Engineer: The starting design is an antibody Fv against a collagen-like protein from Methylobacterium, possibly a single domain of it.

Target: PRGDAGLTGATGQRGATGDRGERGEPGPVGPALDGLMRQDVLCRRDEILIGAYCQGYAVLPSVTITDGIATVGCMDLQSKPAKNARPVATCLKKP

Starting design: VH: EVQLVQSGAEVKKPGASVKVSCKASGYTFTSHFMYWVRQAPGQGLEWIGEILPSLWASNFNEKFKSRATLTVDTSTSTAYLELSSLRSEDTAVYYCARLGKNYYWGQGTLVTVSS VL: DIQMTQSPSSLSASVGDRVTITCKASQNVKNYLAWFQQKPGKAPKGLIRSASSLQSGVPSRFSGSGSGTDFTLTISSLQPEDFATYYCQQYVARELTFGQGTKVEIK

Here is the predicted structure of the unmutated complex.
Amino acid sequence: PRGDAGLTGATGQRGATGDRGERGEPGPVGPALDGLMRQDVLCRRDEILIGAYCQGYAVLPSVTITDGIATVGCMDLQSKPAKNARPVATCLKKP
Amino acid sequence: EVQLVQSGAEVKKPGASVKVSCKASGYTFTSHFMYWVRQAPGQGLEWIGEILPSLWASNFNEKFKSRATLTVDTSTSTAYLELSSLRSEDTAVYYCARLGKNYYWGQGTLVTVSS
Amino acid sequence: DIQMTQSPSSLSASVGDRVTITCKASQNVKNYLAWFQQKPGKAPKGLIRSASSLQSGVPSRFSGSGSGTDFTLTISSLQPEDFATYYCQQYVARELTFGQGTKVEIK
Repeated sequence: PRGDAGLTGATGQRGATGDRGERGEPGPVGPALDGLMRQDVLCRRDEILIGAYCQGYAVLPSVTITDGIATVGCMDLQSKPAKNARPVATCLKKP
Repeated sequence: EVQLVQSGAEVKKPGASVKVSCKASGYTFTSHFMYWVRQAPGQGLEWIGEILPSLWASNFNEKFKSRATLTVDTSTSTAYLELSSLRSEDTAVYYCARLGKNYYWGQGTLVTVSS
Repeated sequence: DIQMTQSPSSLSASVGDRVTITCKASQNVKNYLAWFQQKPGKAPKGLIRSASSLQSGVPSRFSGSGSGTDFTLTISSLQPEDFATYYCQQYVARELTFGQGTKVEIK
């Protein structure tokens, strides 16, 4: 739900669960994903946008796909770049 | 018909700044990236950066990131490249371009940096 | 950065000749590869996008092929107006890069 709502008001993280226990460490999944995700202001043509948010200022991100490039912006109510907001696109590399 | 018309030639001293304009017509200015590319005399093409006017989102060649600024004026459909702290090796023809499904280039702007 | 290396750096050919220019990428660029033509004193002109798709108004004697890291521009029957410098360019990566150019001279 976080990606849809942006950063504003979205602190849906429940309190850190204590110790429940720890179950055993999950199996190795990371290698398949570690090299496939990156963050930037836009995604390359061989990537898929899977997340968008604004850092540093509480505005909703704007997203557009132009010429195969997904781009994230942080715009104020006047459709101008919001000051002190840094757009972030989370990009997943296509196979 | 798409047209990109650039500002005229500039002569600058080292350390100065230059601002090149590129006026676009014949398409929806805010819907396409505008690219900036330069070419030093006798040399190949070098990408400087790009901007998407609808989001004012800029992406830069790392070589230029600290000295280049890309801006737009959507009311006049004009893109601007500003390059600061000029050096003699910045002498080049500077082009704006729309590099998408179809390719359109401005006529180029010669910037000469000399003492 | 993805480096693009063209060969040859220059060539001379006669009208009617078949000319082949190669472009090698330092990393896989899939089919995100364009070719440009530039005549002296003029802005570049797009010839091919997506490795093999001709741009509008480009004569059919121009063709492109390849994928991944190895690409070729072919001019099947060289014409006097084809003397120019040709550049390949990858547009898959965040930072766009061009080949160093291949100058084609007509005898």

How does it sit?

Analyst: Structures and outcomes here are all computed, so every effect on binding is a model's judgment rather than a measurement. Numbering is sequential along each chain.

VH F33, L52 and L55 cover a largely uncharged target surface including L42, T66, I69, T71 and M75, while VH W56 rests on target P81. VL faces charged loops: its Y32 and Y91 hydrogen-bond to target R45, and its K30 and V92 meet target D46. VL R49 and R94 form salt bridges with target D67 and D40, respectively.

Engineer: The first trial pairs VH S58->D with VL Y91->F. What happens?

Analyst: Predicted binding is about the same, so the start remains the parent sequence. VH 58 only grazes target V41 either way. VL F91 still lies against target R45 and hydrogen-bonds through its backbone, so the hydroxyl looks dispensable.

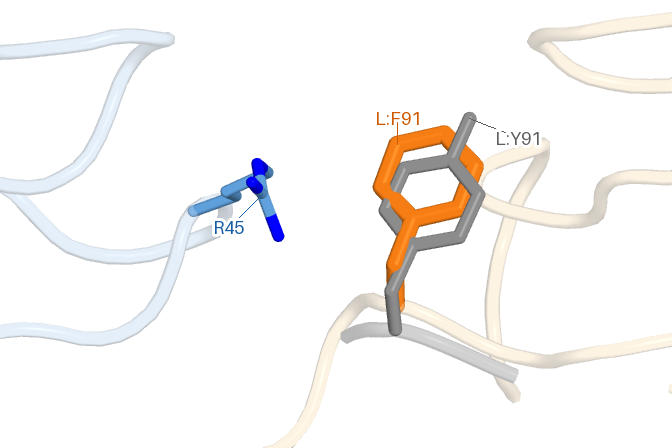
VL Y91->F beside target R45, with the old side chain gray, the new one orange and the target blue. Dashes in these pictures mark polar contacts in a single prediction; only those that persist from model to model count as bonds in the text.

Engineer: What about VH L52->I with VL Y32->L?

Analyst: The pair badly underperforms in silico. VH L52 lies against target T66 and T71, and VL Y32 against R45, but the variant cannot be placed reliably. Altered branching or the lost aromatic ring could be responsible.

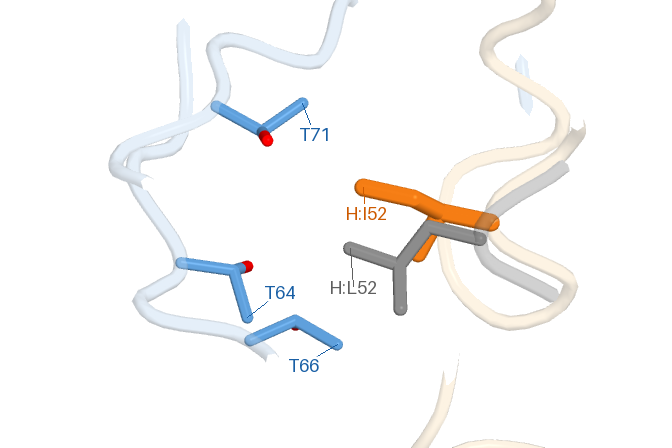
VH L52->I with target T64, T66 and T71.

Engineer: And VL A93->G alone, in CDR-L3?

Analyst: It is more likely to bind, by the model, and becomes the parent sequence. Alanine only brushes target R44, whereas glycine makes a backbone hydrogen bond to it, perhaps because the loop bends more freely. The gain comes despite VH L52 leaving target T66 and VL K30 leaving D46.

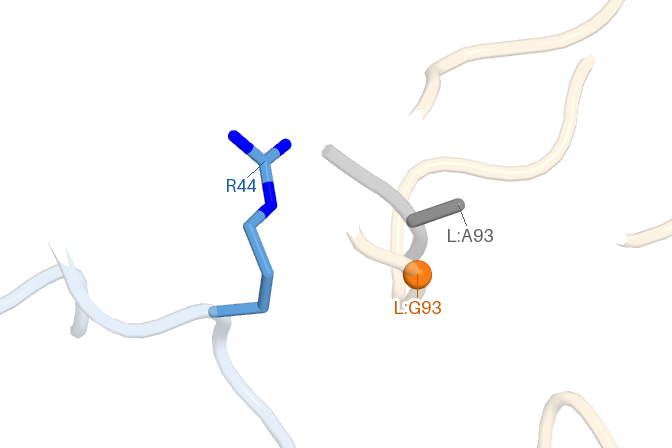
VL A93->G beside target R44.

Engineer: How do VH W56->Y and VH L99->V fare?

Analyst: Together they are predicted to stabilize the complex, and both carry forward. In CDR-H2, tryptophan rests only on target P81, while tyrosine also reaches M75 and K80, hydrogen-bonding to the latter. VH V99, in CDR-H3, just skims target D67, and VH L52 regains T66. The contacts point to the tyrosine, though neither swap is isolated.

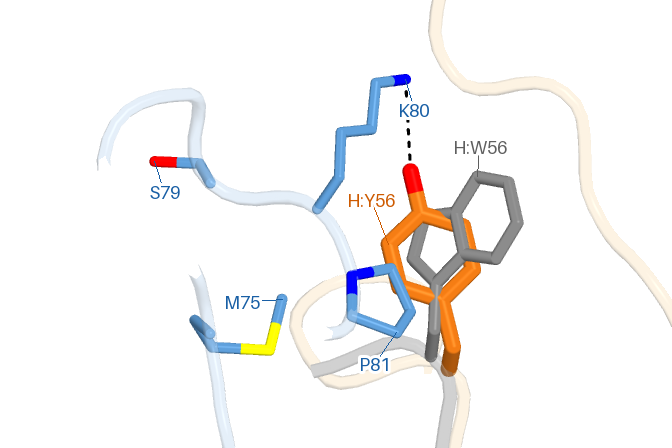
VH W56->Y with target M75, S79, K80 and P81.

Engineer: Does VH S58->Y change anything?

Analyst: It comes out level in silico and is not kept. Even this large ring only grazes target V41, suggesting a peripheral position.

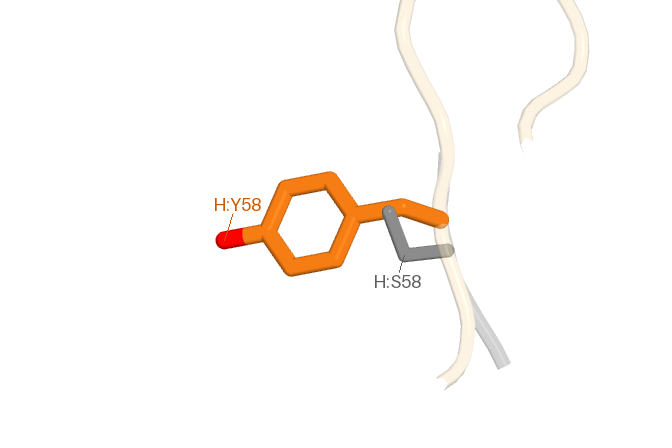
VH S58->Y, with no target residue near enough to draw.

Engineer: Next, VL R49->N with VL V92->E?

Analyst: The model finds this far less likely to bind, and gives no dependable pose. Asparagine at this framework position cannot keep the salt bridge to target D67, and glutamate puts a negative charge where valine meets target D46. Either could hurt.

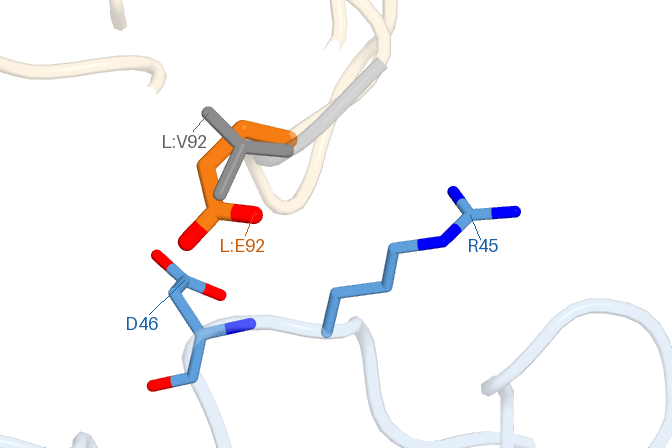
VL V92->E with target R45 and D46.

Engineer: What of VL Y32->R with VL V92->T?

Analyst: They are predicted to destabilize the complex severely. VL R32 still lies against target R45, but brings positive charge near target K94, so repulsion is plausible. VL T92 trades valine's contact with target D46 for a backbone hydrogen bond to R45.

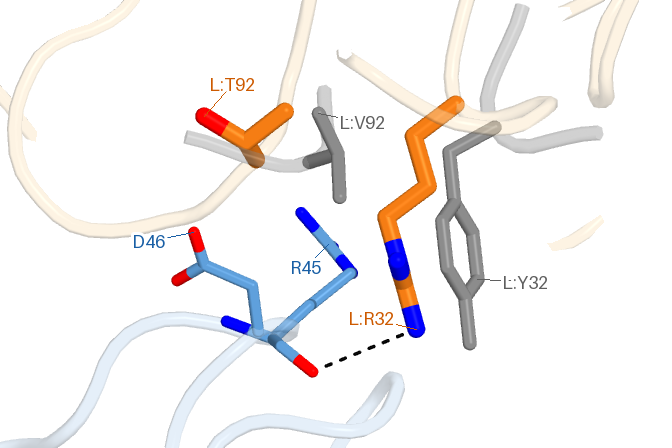
VL Y32->R and V92->T with target R45 and D46.

Engineer: And VL K30->Y with VL L96->Y?

Analyst: This pair outperforms the parent sequence in silico and replaces it. In CDR-L1, lysine only brushes target K94, whereas tyrosine settles against D46. In CDR-L3, VL Y96 hydrogen-bonds to target R45, which leucine cannot do with its side chain. Both may help, even though VL R94 now sits near the like-charged target R44.

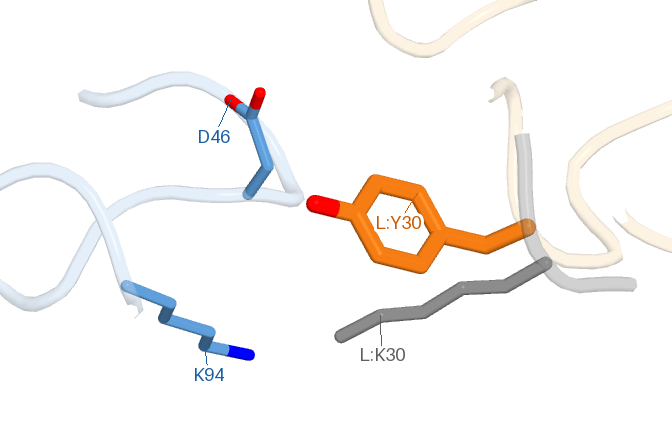
VL K30->Y with target D46 and K94.

Engineer: How about VH L55->F with VH Y56->G?

Analyst: By the model, binding becomes less likely, and the parent sequence stays. Phenylalanine keeps leucine's contacts with target T64, T71, V72, G73 and M75, and adds S62. Glycine, however, gives up M75, K80 and P81, which probably outweighs that gain and a new contact between VH A57 and target V41.

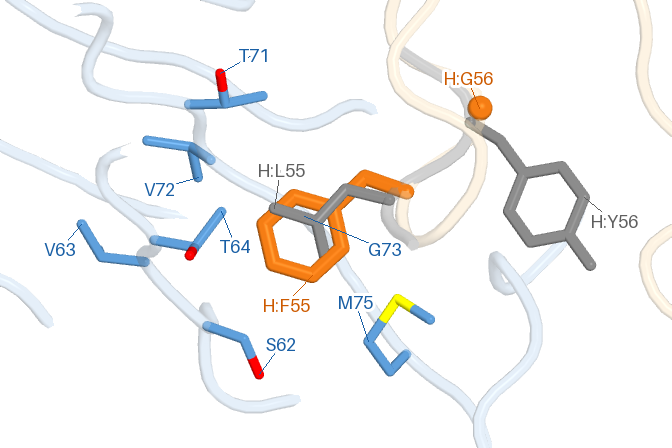
VH L55->F and Y56->G with target S62 to T64, T71 to G73, and M75.

Engineer: What do VH Y35->P and VH Y56->F do?

Analyst: They underperform in silico. VH F56 keeps target M75 and P81 but, lacking the hydroxyl, loses K80. VH P35 drops a faint contact with target R45, and proline might also distort the binder's backbone, so the cause is unsettled.

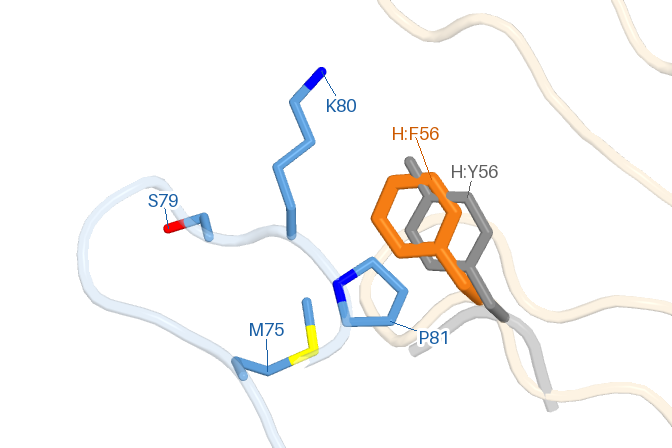
VH Y56->F with target M75, S79, K80 and P81.

Engineer: And VH Y35->D by itself?

Analyst: The prediction hardly moves, and the swap is dropped. The faint contact with target R45 disappears, and aspartate forms no salt bridge in its place. That contact seems to matter little.

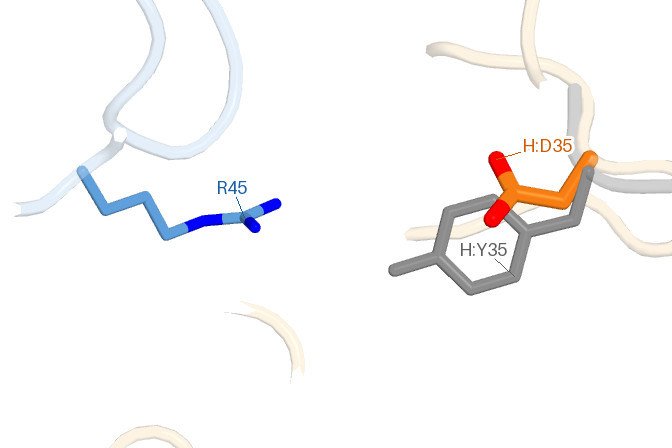
VH Y35->D with target R45.

Engineer: What comes of VH L52->H with VH V99->N?

Analyst: The complex is predicted to be destabilized. Histidine keeps target T66 and T71, adds T64 and hydrogen-bonds to T66, while asparagine only skims R45 and D67. VL R94 regains its salt bridge to target D40, but VH Y56 stops resting against K80. These mostly richer contacts do not readily explain the decline.

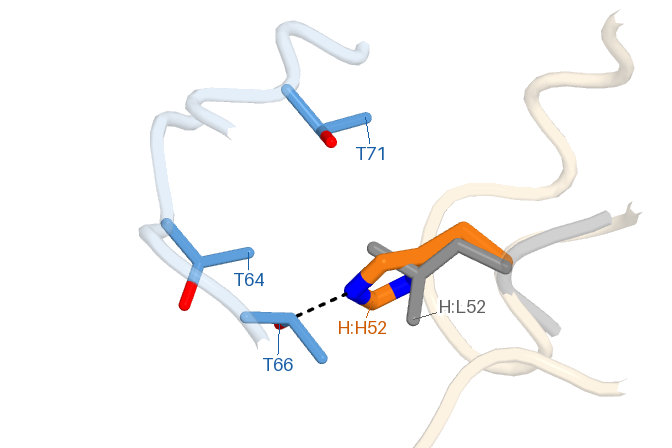
VH L52->H with target T64, T66 and T71.

Engineer: And VH L55->I with VH S58->A?

Analyst: That design is much less likely to bind, by the model. Of leucine's broad footprint, isoleucine retains only target T71, and neighboring VH Y56 loses M75 and K80. Alanine sheds only faint contacts with target V41 and L42. Since VH 58 tolerates other residues, I suspect isoleucine, whose branch near the backbone may fit poorly.

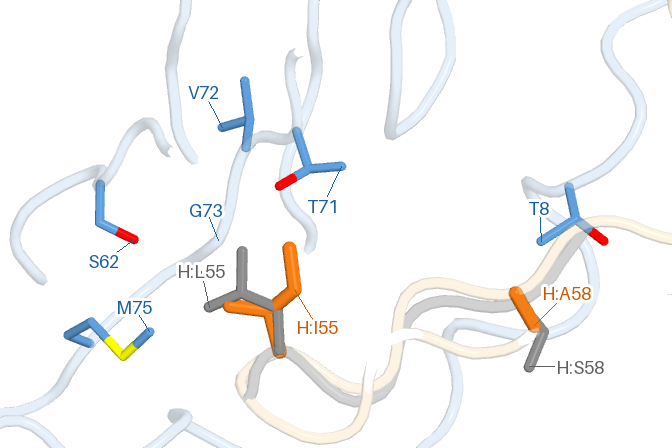
VH L55->I and S58->A, with the old binder laid onto the new pose, near target residues including T71, V72, G73 and M75.

Engineer: How does VH Y56->W go with VH G100->R?

Analyst: It underperforms the parent sequence in silico. Tryptophan again holds only target P81, losing M75 and K80. Glycine in CDR-H3 brushes target D67, but arginine finds no lasting partner. New contacts from VL V92 and R94 do not compensate, and either swap could be responsible.

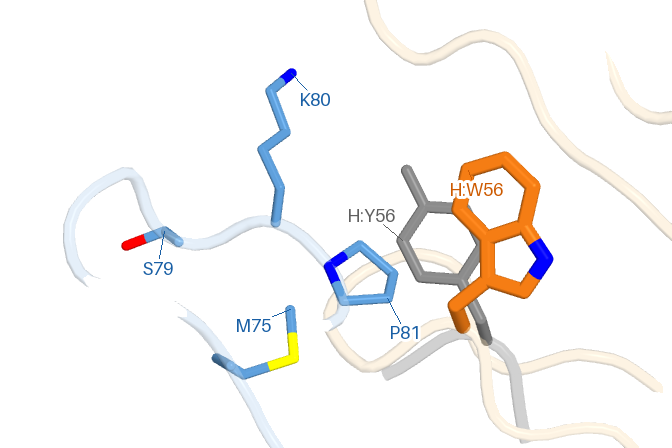
VH Y56->W with target M75, S79, K80 and P81.

Engineer: What about VH Y35->A with VL Y32->L?

Analyst: Binding is less likely, according to the model. VH A35 makes no lasting contact, VL L32 still meets target R45, and VH L55 slips off T64. Because VH 35 tolerates aspartate, I lean toward the VL swap: a flat ring may suit arginine better than leucine does.

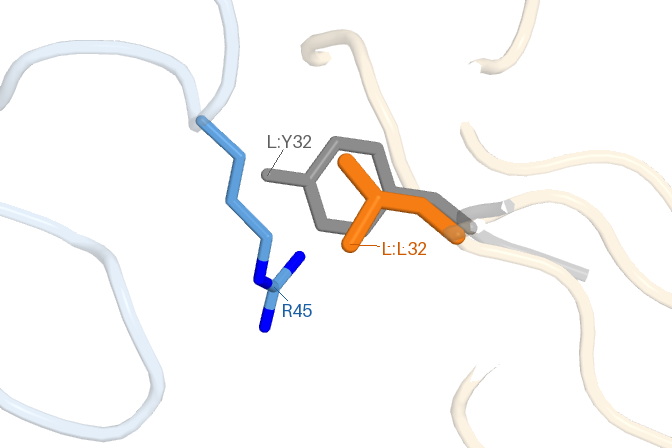
VL Y32->L beside target R45.

Engineer: And VH S31->T with VH Y56->E?

Analyst: These swaps are predicted to destabilize the complex. VH 31 only grazes target T66 either way. Glutamate might seem a natural partner for target K80, yet it holds only P81, and VH L55 loses T64. The missing ring and hydroxyl are the likelier cause.

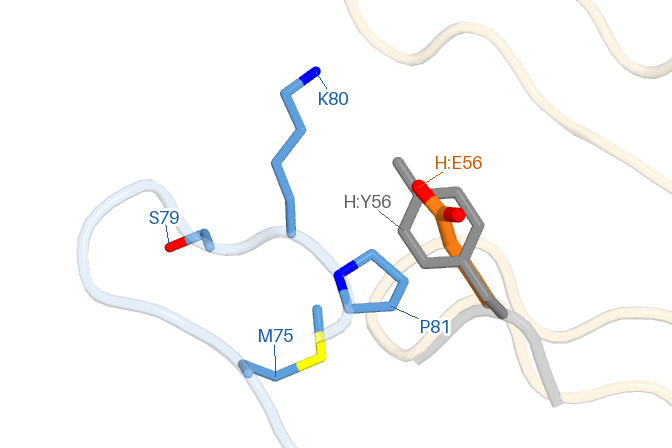
VH Y56->E with target M75, S79, K80 and P81.

Engineer: Which design is best overall?

Analyst: The one carrying VH W56->Y and L99->V with VL K30->Y, A93->G and L96->Y. It far outperforms the start in silico, and its interface is predicted with confidence.

Final design: VH: EVQLVQSGAEVKKPGASVKVSCKASGYTFTSHFMYWVRQAPGQGLEWIGEILPSLYASNFNEKFKSRATLTVDTSTSTAYLELSSLRSEDTAVYYCARVGKNYYWGQGTLVTVSS VL: DIQMTQSPSSLSASVGDRVTITCKASQNVYNYLAWFQQKPGKAPKGLIRSASSLQSGVPSRFSGSGSGTDFTLTISSLQPEDFATYYCQQYVGREYTFGQGTKVEIK

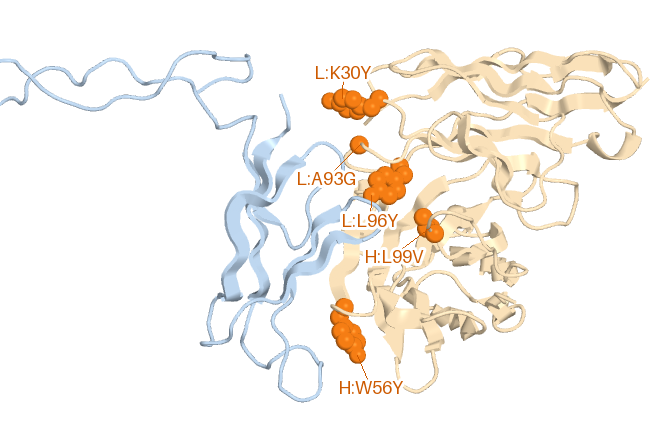
The whole final complex, with the target pale blue, the binder pale orange and the changed side chains as orange spheres.

Engineer: So what does this target want from a binder?

Analyst: On its strands and nearby loops, the predictions favor hydrophobic cover: VH F33 over target L42, T66 and I69, VH L52 over T66 and T71, and VH L55 across T64, T71 to G73, and M75. At VH 56 they favor tyrosine, whose ring and hydroxyl together engage target M75, K80 and P81.

Around target R44, R45 and D46, they favor tyrosines at VL 30, 32 and 96, an aromatic ring at VL 91, valine at VL 92 and glycine at VL 93. VL R49 supplies the salt bridge to target D67. VH 35 and 58 appear more forgiving.

The predictions argue against isoleucine at VH 52 or 55, replacing VH Y56 or VL Y32, and putting an acid near target D46. Those warnings all come from paired swaps, so each remains an inference.